Shaping an antibody against huntingtin

A phenylalanine on one helix of huntingtin from Cacopsylla melanoneura offers a broad, oily ring to an approaching binder, with charged glutamate and lysine side chains nearby. Our binder is an antibody Fv that meets this mostly helical surface.

Target sequence: MASLDKLVKSLESLNFLQTKSNQDETSVRRKEKISLCSTVTEMICSPNMKAAPNYSDVLTFAIESLLRMCNDNDSNVQMTADECLNKVIKAVVDRNIQKVLYELFKCPYF

Starting antibody: VH: EVQLVESGGGLVQPGRSLRLSCTTSGFIFSNARISWFRQAPGKGLEWVGFIRNKGRLGTAEYAAFVKGRFTISRDDSRSIAYLQMTSLKPEDTAVYYCSREEYDTYYFDYWGQGTLVTVSS VL: DILMTQTPLSLSVTPGQPASISCKSSQSSEDDESLGDIYWYLQKPGQSPQLLIYEFKKRFSGVPERFSGSGSGTDFTLKIRRVEAEDVGVYYCMQHTVFGHTFGQGTKVEIK

Predicted structure:
């Protein structure tokens, strides 16, 4: 529960960075987005996290968040998000395929 | 039509408890984050706390001044959010508003009309 | 720990004249990943707050074009190009954060 709580807060930070109207793609912002993408991916893929109650709901949030980052204006952020999303999908495909497909088809950008 | 209606306000003595309700309609409550705000008479707006939807673990966050005295909860089956206030102080006297956050946008597009809480001896 | 400072706290405007409201944050959203953008709300007399500007510059649906937001870093501005009688009320800037929200003190706009 405490670990999932940290992951939810990290995902919220990532989404805040995505929703900001930023005309300047500074290295600080790019680096922050890339770092958070990697951090949340490590968390959601960890064995301890996978065993946590409510993991499915947080996994859904993580996939939604990474999909949004794939549409970031910065190509380096896009590339990192795609790599992270592939890692998450690969790590969970055998137990959550239906939920993963639901989230992919729910996104209006597809 | 989206609506939020606060109720449960009134006059209460310091140290006592009061529960406010935010009754909602016109949207999918289970997908919404609900915030509580307050406004002391003649003063500005102040955020009290919010409760996440269940897909985000349904956990709550609070402003620092709350210091564990308030608890936000939700009943998704009835589309109601609650603010349980305990150890009330005169400085908690305010109009209390609830508002919904539209789908992960971090802005509050619909607000209730408010309910007045007066904490006085 | 974030403070939002609005200036002026009160403004008397002749109808048809411009108004400008400043909002300064004690911390930049570019320096803290938990900080969101600035939002502007209007509370008309006897009413609940209503959203005017989100993401520091974007007008919410139905908000007249005379309202505009701008800014960067810690300094943000709401401008009303030509104030109308219906624009009276108290204007608040708010910074969204991951864990909460902080309002400025408010700027009361009146018609003189």
């Amino acid at each position: 529960m405490a670990s999932l709580d940290k992951l939810v807060k990290s995902l919220e930070s990532l989404n805040f960075l995505q929703t900001k109207s930023n005309q300047d793609e500074t290295s600080v912002r790019r680096k922050e987005k890339i770092s958070l993408c990697s951090t949340v991916t490590e968390m959601i893929c960890s064995p301890n996290m996978k065993a946590a109650p409510n993991y499915s709901d947080v996994l859904t949030f993580a996939i939604e968040s990474l999909l949004r980052m794939c549409n970031d204006n910065d190509s380096n952020v896009q590339m990192t998000a795609d790599e992270c999303l592939n890692k998450v999908i690969k790590a969970v495909v055998d137990r959550n395929i239906q939920k993963v497909l639901y989230e992919l088809f729910k996104c209006p950008y597809f | 039509e989206v609506q939020l209606v606060e109720s449960g306000g009134g006059l209460v003595q310091p140290g006592r408890s009061l529960r406010l309700s935010c009754t909602t309609s016109g949207f999918i409550f289970s997908n919404a984050r609900i915030s509580w705000f307050r406004q002391a008479p003649g003063k500005g707006l102040e955020w009290v706390g919010f409760i996440r939807n269940k897909g985000r673990l349904g956990t709550a966050e609070y402003a620092a001044f709350v210091k564990g005295r308030f608890t936000i909860s939700r009943d998704d089956s009835r589309s109601i959010a609650y603010l349980q206030m305990t150890s009330l102080k005169p400085e908690d006297t305010a109009v209390y508003y609830c508002s919904r956050e539209e789908y992960d946008t971090y802005y509050f597009d619909y607000w209730g009309q408010g309910t007045l809480v007066t904490v006085s001896s | 720990d974030i403070l939002m400072t609005q200036t002026p706290l009160s403004l008397s405007v002749t109808p048809g004249q411009p108004a400008s409201i400043s909002c300064k944050s004690s911390q930049s959203s570019e320096d803290d990943e938990s900080l969101g953008d600035i939002y502007w709300y209007l509370q008309k007399p006897g009413q609940s707050p209503q959203l005017l500007i989100y993401e520091f510059k974007k007008r919410f649906s139905g908000v007249p074009e005379r309202f505009s937001g701008s800014g960067s870093g810690t300094d943000f501005t709401l401008k009303i190009r030509r104030v109308e009688a219906e624009d009276v009320g108290v204007y608040y800037c708010m910074q969204h954060t991951v864990f909460g929200h902080t309002f400025g003190q408010g700027t009361k706009v009146e018609i003189k």

All structures and binding effects here are computed, and none has been measured. Each design is compared with the template, the best design so far. Antibody residues carry a VH or VL label and are numbered sequentially along each chain; unlabelled residues belong to the target.

We begin with VH R33N and Y106F. VH Arg33 forms a salt bridge with Glu12, and VH Tyr106 rests on Phe16. For this variant, binding probably persists unchanged, and the template stays. The asparagine loses the bridge, while the new phenylalanine touches Asn15, Phe16 and Thr19. The bridge may be dispensable, or the extra packing may offset it.

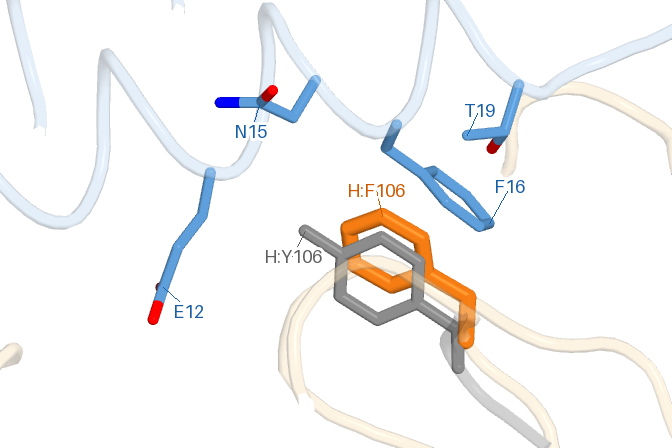
VH Y106F beside the target's Glu12, Asn15, Phe16 and Thr19, with the old side chain gray, the new one orange and target residues blue. Each close-up shows one of several predicted models, with close polar atoms joined by dashes; only those that persist from model to model count as bonds in the text.

Next come VH R33L with VL D37Y and E55P. Besides the Glu12 bridge, this replaces VL Asp37, which lies against Lys20, and VL Glu55, which grazes Thr19. Binding drops, per the model. The antibody shifts, the tyrosine meets Phe16 and hydrogen-bonds to its backbone, and neither leucine nor proline holds a contact. Removing negative charge near Lys20 may contribute.

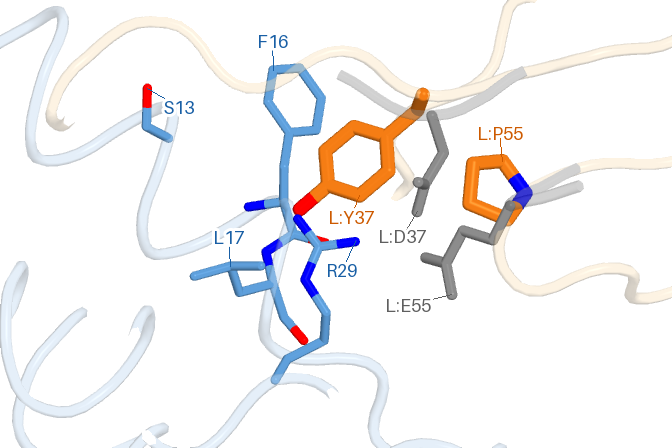
VL D37Y and E55P near Ser13, Phe16, Leu17 and Arg29, with the old binder laid onto the new pose.

VH R52Y, L57M and Y103N alter the Glu12 salt bridge of VH Arg52, the packing of VH Leu57 against Leu4, Val8, Asn54 and Val58, and the hydrogen bond from VH Tyr103 to Arg68. The predicted verdict is strongly detrimental. The antibody cannot be placed reliably, so no edit can be singled out.

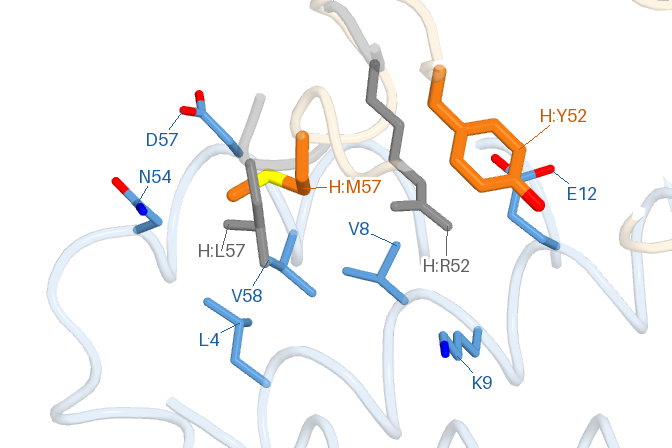
VH L57M and R52Y with Leu4, Val8, Lys9, Glu12, Asn54, Asp57 and Val58.

VH G55A and L57M pair that methionine with a change to a glycine that skims Asp57. Binding probably deteriorates. The alanine finds no lasting partner, and methionine keeps Leu4, Val8 and Asn54 but loses Val58. Its unbranched chain may fill this largely hydrophobic patch less snugly.

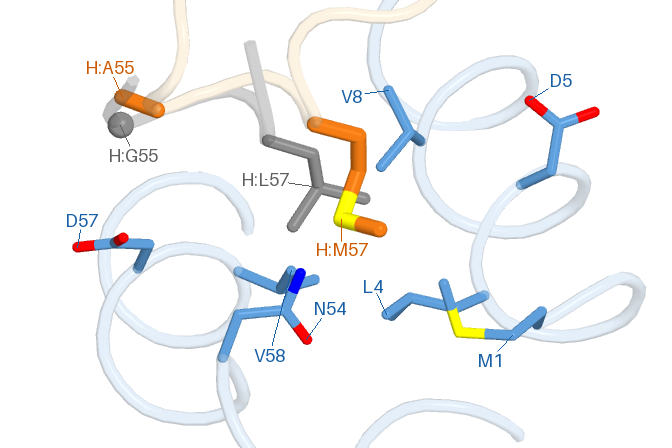
VH L57M and G55A with Leu4, Val8, Asn54, Asp57 and Val58.

Another design combines VH G55A and L57R at those same positions with VL E30D, shortening a glutamate that brushes Arg29 and Glu32. Modelled binding holds steady, so the template remains. Arginine lies along Leu4 and Val58, bridges to Asp5 and hydrogen-bonds to the Pro53 backbone. Alanine meets Asp57, the aspartate makes no stable contact, and VH Asp104 loses its bridge to Arg68. Arginine's polar tip plausibly makes up for lost packing.

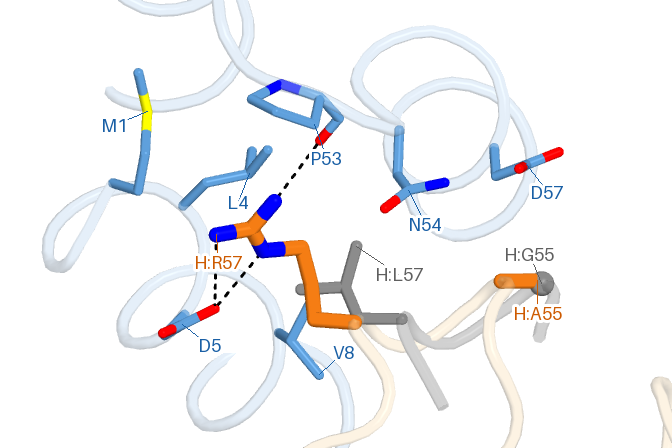
VH L57R and G55A with Leu4, Asp5, Val8, Pro53, Asn54 and Asp57.

VL S34D and F99L replace a serine with no regular partner and a phenylalanine lying against Lys9. The computed verdict is inconsequential, and neither is kept. The aspartate stays free and leucine still covers Lys9, suggesting that lysine's hydrocarbon stem does not need an aromatic neighbour.

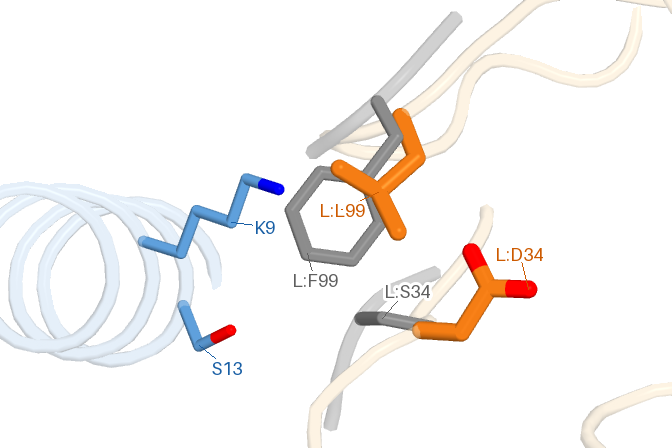
VL F99L and S34D near Lys9 and Ser13.

VH L57Y puts a ring on the Leu4 and Val8 patch, alongside VL S29Y and E33H. VL Ser29 only skirts Lys20 and Arg29, and VL Glu33 has no steady partner. Binding probably deteriorates sharply. No trustworthy arrangement emerges, so crowding by the new rings is only a guess.

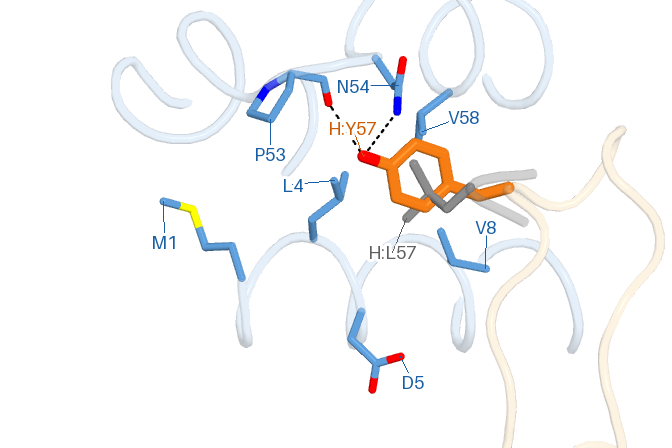
VH L57Y with Leu4, Asp5, Val8, Asn54 and Val58.

VH R52K changes the positive group facing Glu12. With it come VL G36N, at a glycine lightly touching Phe16 and Lys20, and VL K58T, at an unengaged lysine. Predicted binding drops. The new lysine keeps the bridge, asparagine makes a backbone hydrogen bond with Lys20, and threonine bonds to Gln23, but VH Leu57 loses Asn54. Added hydrogen bonds may not repay a disturbed fit.

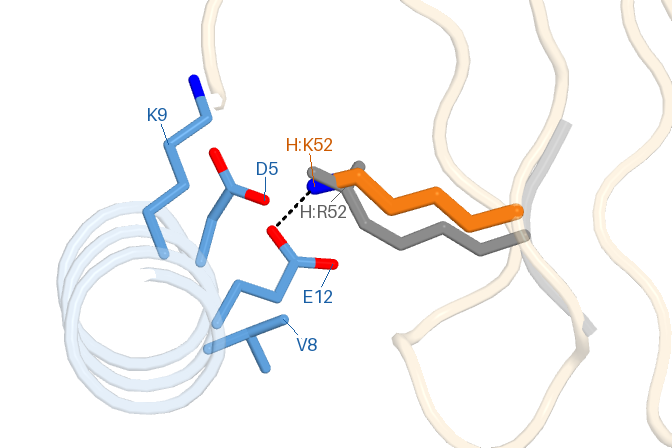
VH R52K with Asp5, Val8, Lys9 and Glu12.

VH L57I, VH Y106F and VL F99H edit residues covering the Leu4 patch, Phe16 and Lys9, respectively. The modelled verdict is detrimental. Isoleucine touches Val8, Asp57 and Val58, giving up Leu4 and Asn54. Phenylalanine meets Phe16 and Thr19, and histidine stays on Lys9. VL Asp37 gains a bridge to Lys20 and VL Lys58 a bond to Gln23, but isoleucine's earlier branch may cost more in packing.

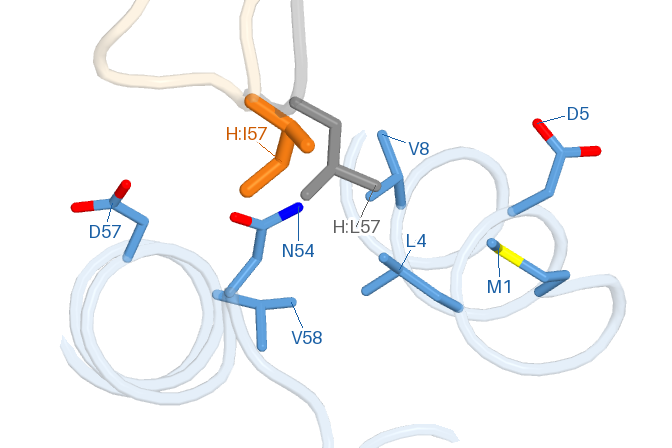
VH L57I with Leu4, Val8, Asn54, Asp57 and Val58.

VL E30D returns with VL V98P. The glutamate brushes Arg29 and Glu32, while the valine contacts Glu12, Ser13 and Phe16. Binding probably improves, and this becomes the template. Aspartate holds no contact, proline keeps Glu12 and Phe16, and VH Tyr106 slips off Phe16. These contacts don't explain the gain, though proline may stiffen its loop in a useful shape.

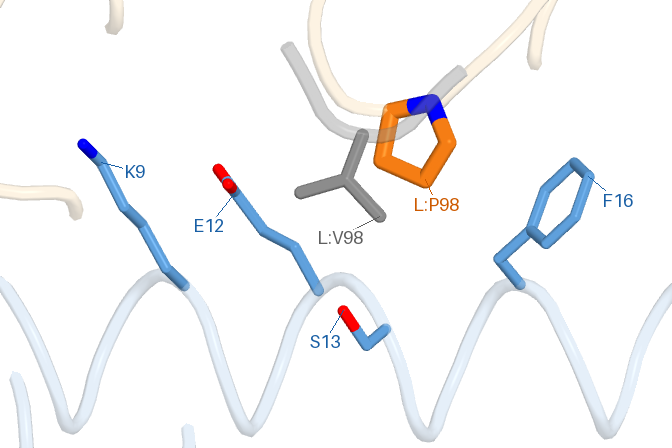
VL V98P with Lys9, Glu12, Ser13 and Phe16.

VH R56S and L57F with VL L35F remove an arginine lying on Phe61 and enlarge two leucines, one on the Leu4 patch and one just reaching Lys20. Binding plunges, per the model. The complex is too uncertain to read, though lost Phe61 cover and added bulk are both plausible causes.

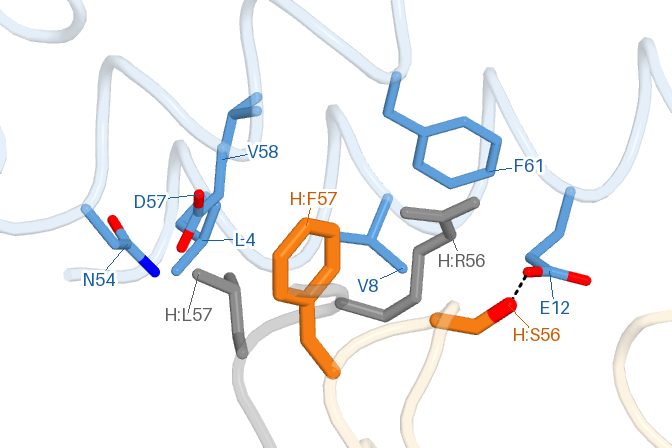
VH L57F and R56S with Leu4, Val8, Glu12, Asn54, Val58 and Phe61.

VH D104F and VL K57Y replace the aspartate bridging to Arg68 and a lysine with no fixed partner. The predicted verdict is detrimental. Phenylalanine settles against Asn15, and tyrosine hydrogen-bonds to Gln23. A large nonpolar ring may suit the polar surroundings of Asn15 and Arg68 poorly.

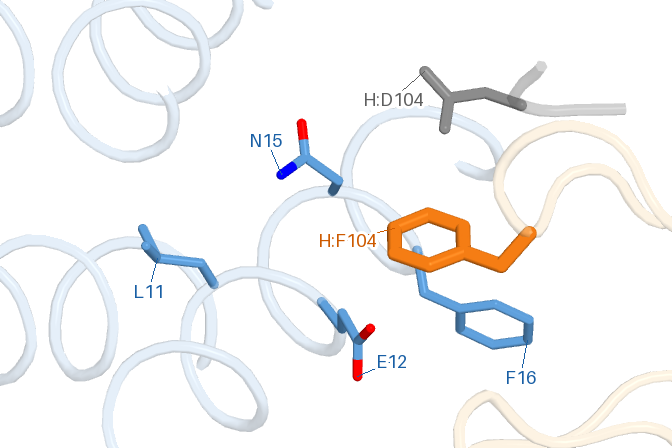
VH D104F with Leu11, Glu12, Asn15 and Phe16, the old binder laid onto the new pose.

VL F56M and F99G remove two rings, the first unengaged and the second against Lys9. Binding probably deteriorates. Methionine merely grazes Ser21, and glycine leaves Lys9 uncovered. Since leucine was tolerated in glycine's place, losing hydrophobic cover is a likely reason.

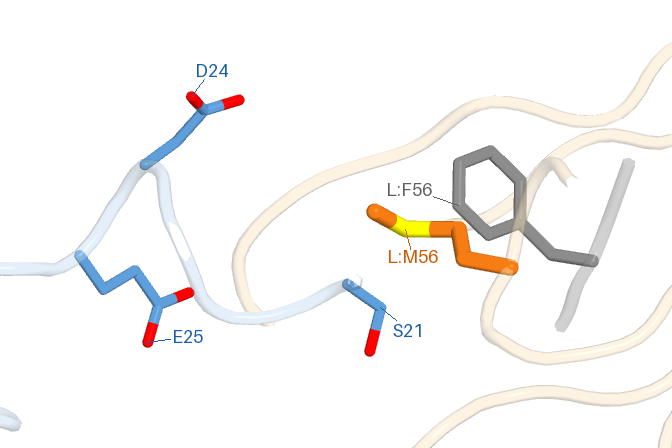
VL F56M near Ser21, Asp24 and Glu25.

VH R52H, VH R56S and VL F99D change partners of Glu12, Phe61 and Lys9, respectively. Modelled binding falls steeply. No dependable placement is found. Histidine is shorter than arginine and mostly neutral, so it may serve Glu12 poorly, but all three edits remain suspects.

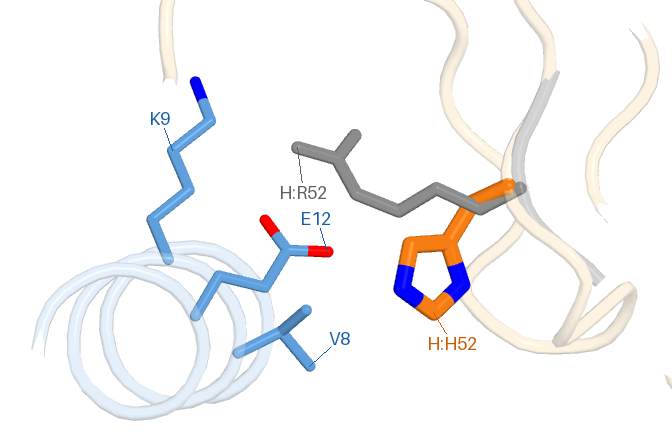
VH R52H with Val8, Lys9 and Glu12, the variant laid onto the earlier design's pose.

VH D104N neutralizes the partner of Arg68, while VL G36A and H96Y enlarge residues that skim Lys20 and Phe16, respectively. The computed verdict is beneficial, and all three enter the template. Asparagine only brushes Asn15 and Arg68. Alanine grazes Phe16, tyrosine presses against it, VH Tyr106 returns to it, and VL Leu35 gains Ser13. Fuller burial of Phe16 may outweigh the lost bridge, though no edit is isolated.

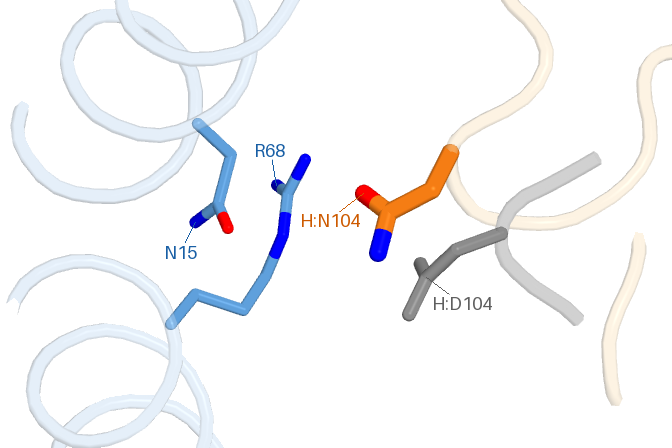
VH D104N with Asn15 and Arg68.

VL D31E and S34G change an unengaged aspartate and a serine that now makes a backbone hydrogen bond with Arg29. Binding probably persists unchanged, so the template stands. Glutamate stays free, and glycine lightly touches Phe16, Leu17 and Arg29. The lost bond appears to matter little.

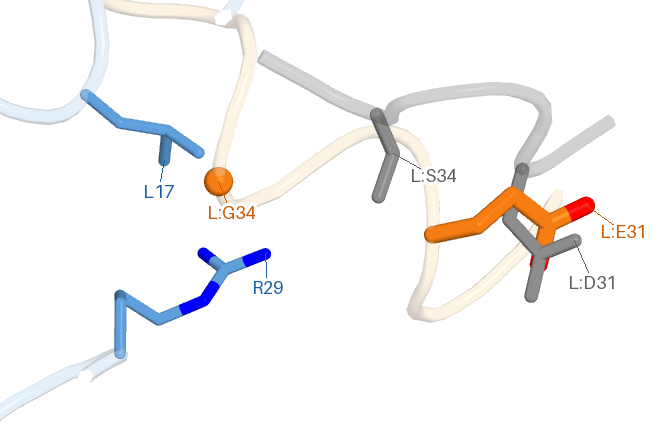
VL S34G and D31E near Leu17 and Arg29, with the old binder laid onto the new pose.

VH L57F and VL L35F are tried with VH Arg56 intact. The VH leucine contacts Leu4, Asp5, Val8, Asn54 and Val58; the VL leucine meets Ser13, Phe16 and Leu17. Predicted binding drops sharply. The VH ring trades Asp5 for Asp57, and the VL ring adds Glu32 and Leu36. However, VH Tyr103 loses Phe61 and VL Ser34 loses its Arg29 bond. The extra bulk may pry neighbouring contacts apart.

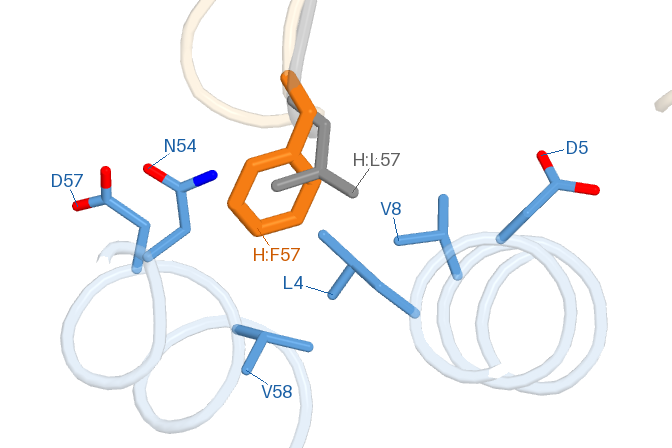
VH L57F with Leu4, Asp5, Val8, Asn54, Asp57 and Val58.

The best design overall carries VH D104N and VL E30D, G36A, H96Y and V98P. It has a confidently modelled interface and is predicted to bind far better than the starting antibody.

Final antibody: VH: EVQLVESGGGLVQPGRSLRLSCTTSGFIFSNARISWFRQAPGKGLEWVGFIRNKGRLGTAEYAAFVKGRFTISRDDSRSIAYLQMTSLKPEDTAVYYCSREEYNTYYFDYWGQGTLVTVSS VL: DILMTQTPLSLSVTPGQPASISCKSSQSSDDDESLADIYWYLQKPGQSPQLLIYEFKKRFSGVPERFSGSGSGTDFTLKIRRVEAEDVGVYYCMQYTPFGHTFGQGTKVEIK

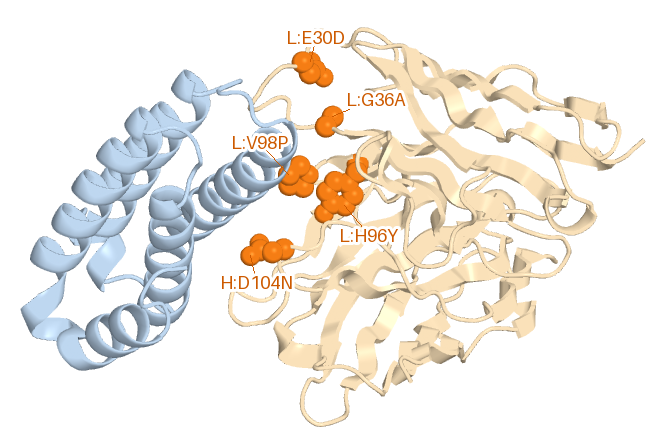
The final complex, target pale blue and binder pale orange, with side chains that differ from the start as orange spheres.

The predictions favor enclosing Phe16, with aromatic rings at VH 106 and VL 96, proline at VL 98 and leucine at VL 35. They favor leucine at VH 57 for the Leu4, Val8 and Val58 patch, with arginine a tolerated alternative, and a sizeable hydrophobic residue at VL 99 over Lys9.

Around that packing, the favored design matches charges: VH Arg52 and Arg33 face Glu12, VH Glu61 faces Lys9, and VL Asp37 and Glu55 face Lys20. VH Arg56 and Tyr103 cover Phe61 while bonding to Glu64, and VH 104 can be small, polar and neutral. Because the edits came in groups, the warnings are inferences: avoid rings at VH 57, especially with another at VL 35, and avoid replacing VH Arg52, shortening VH Arg56 or uncovering Lys9.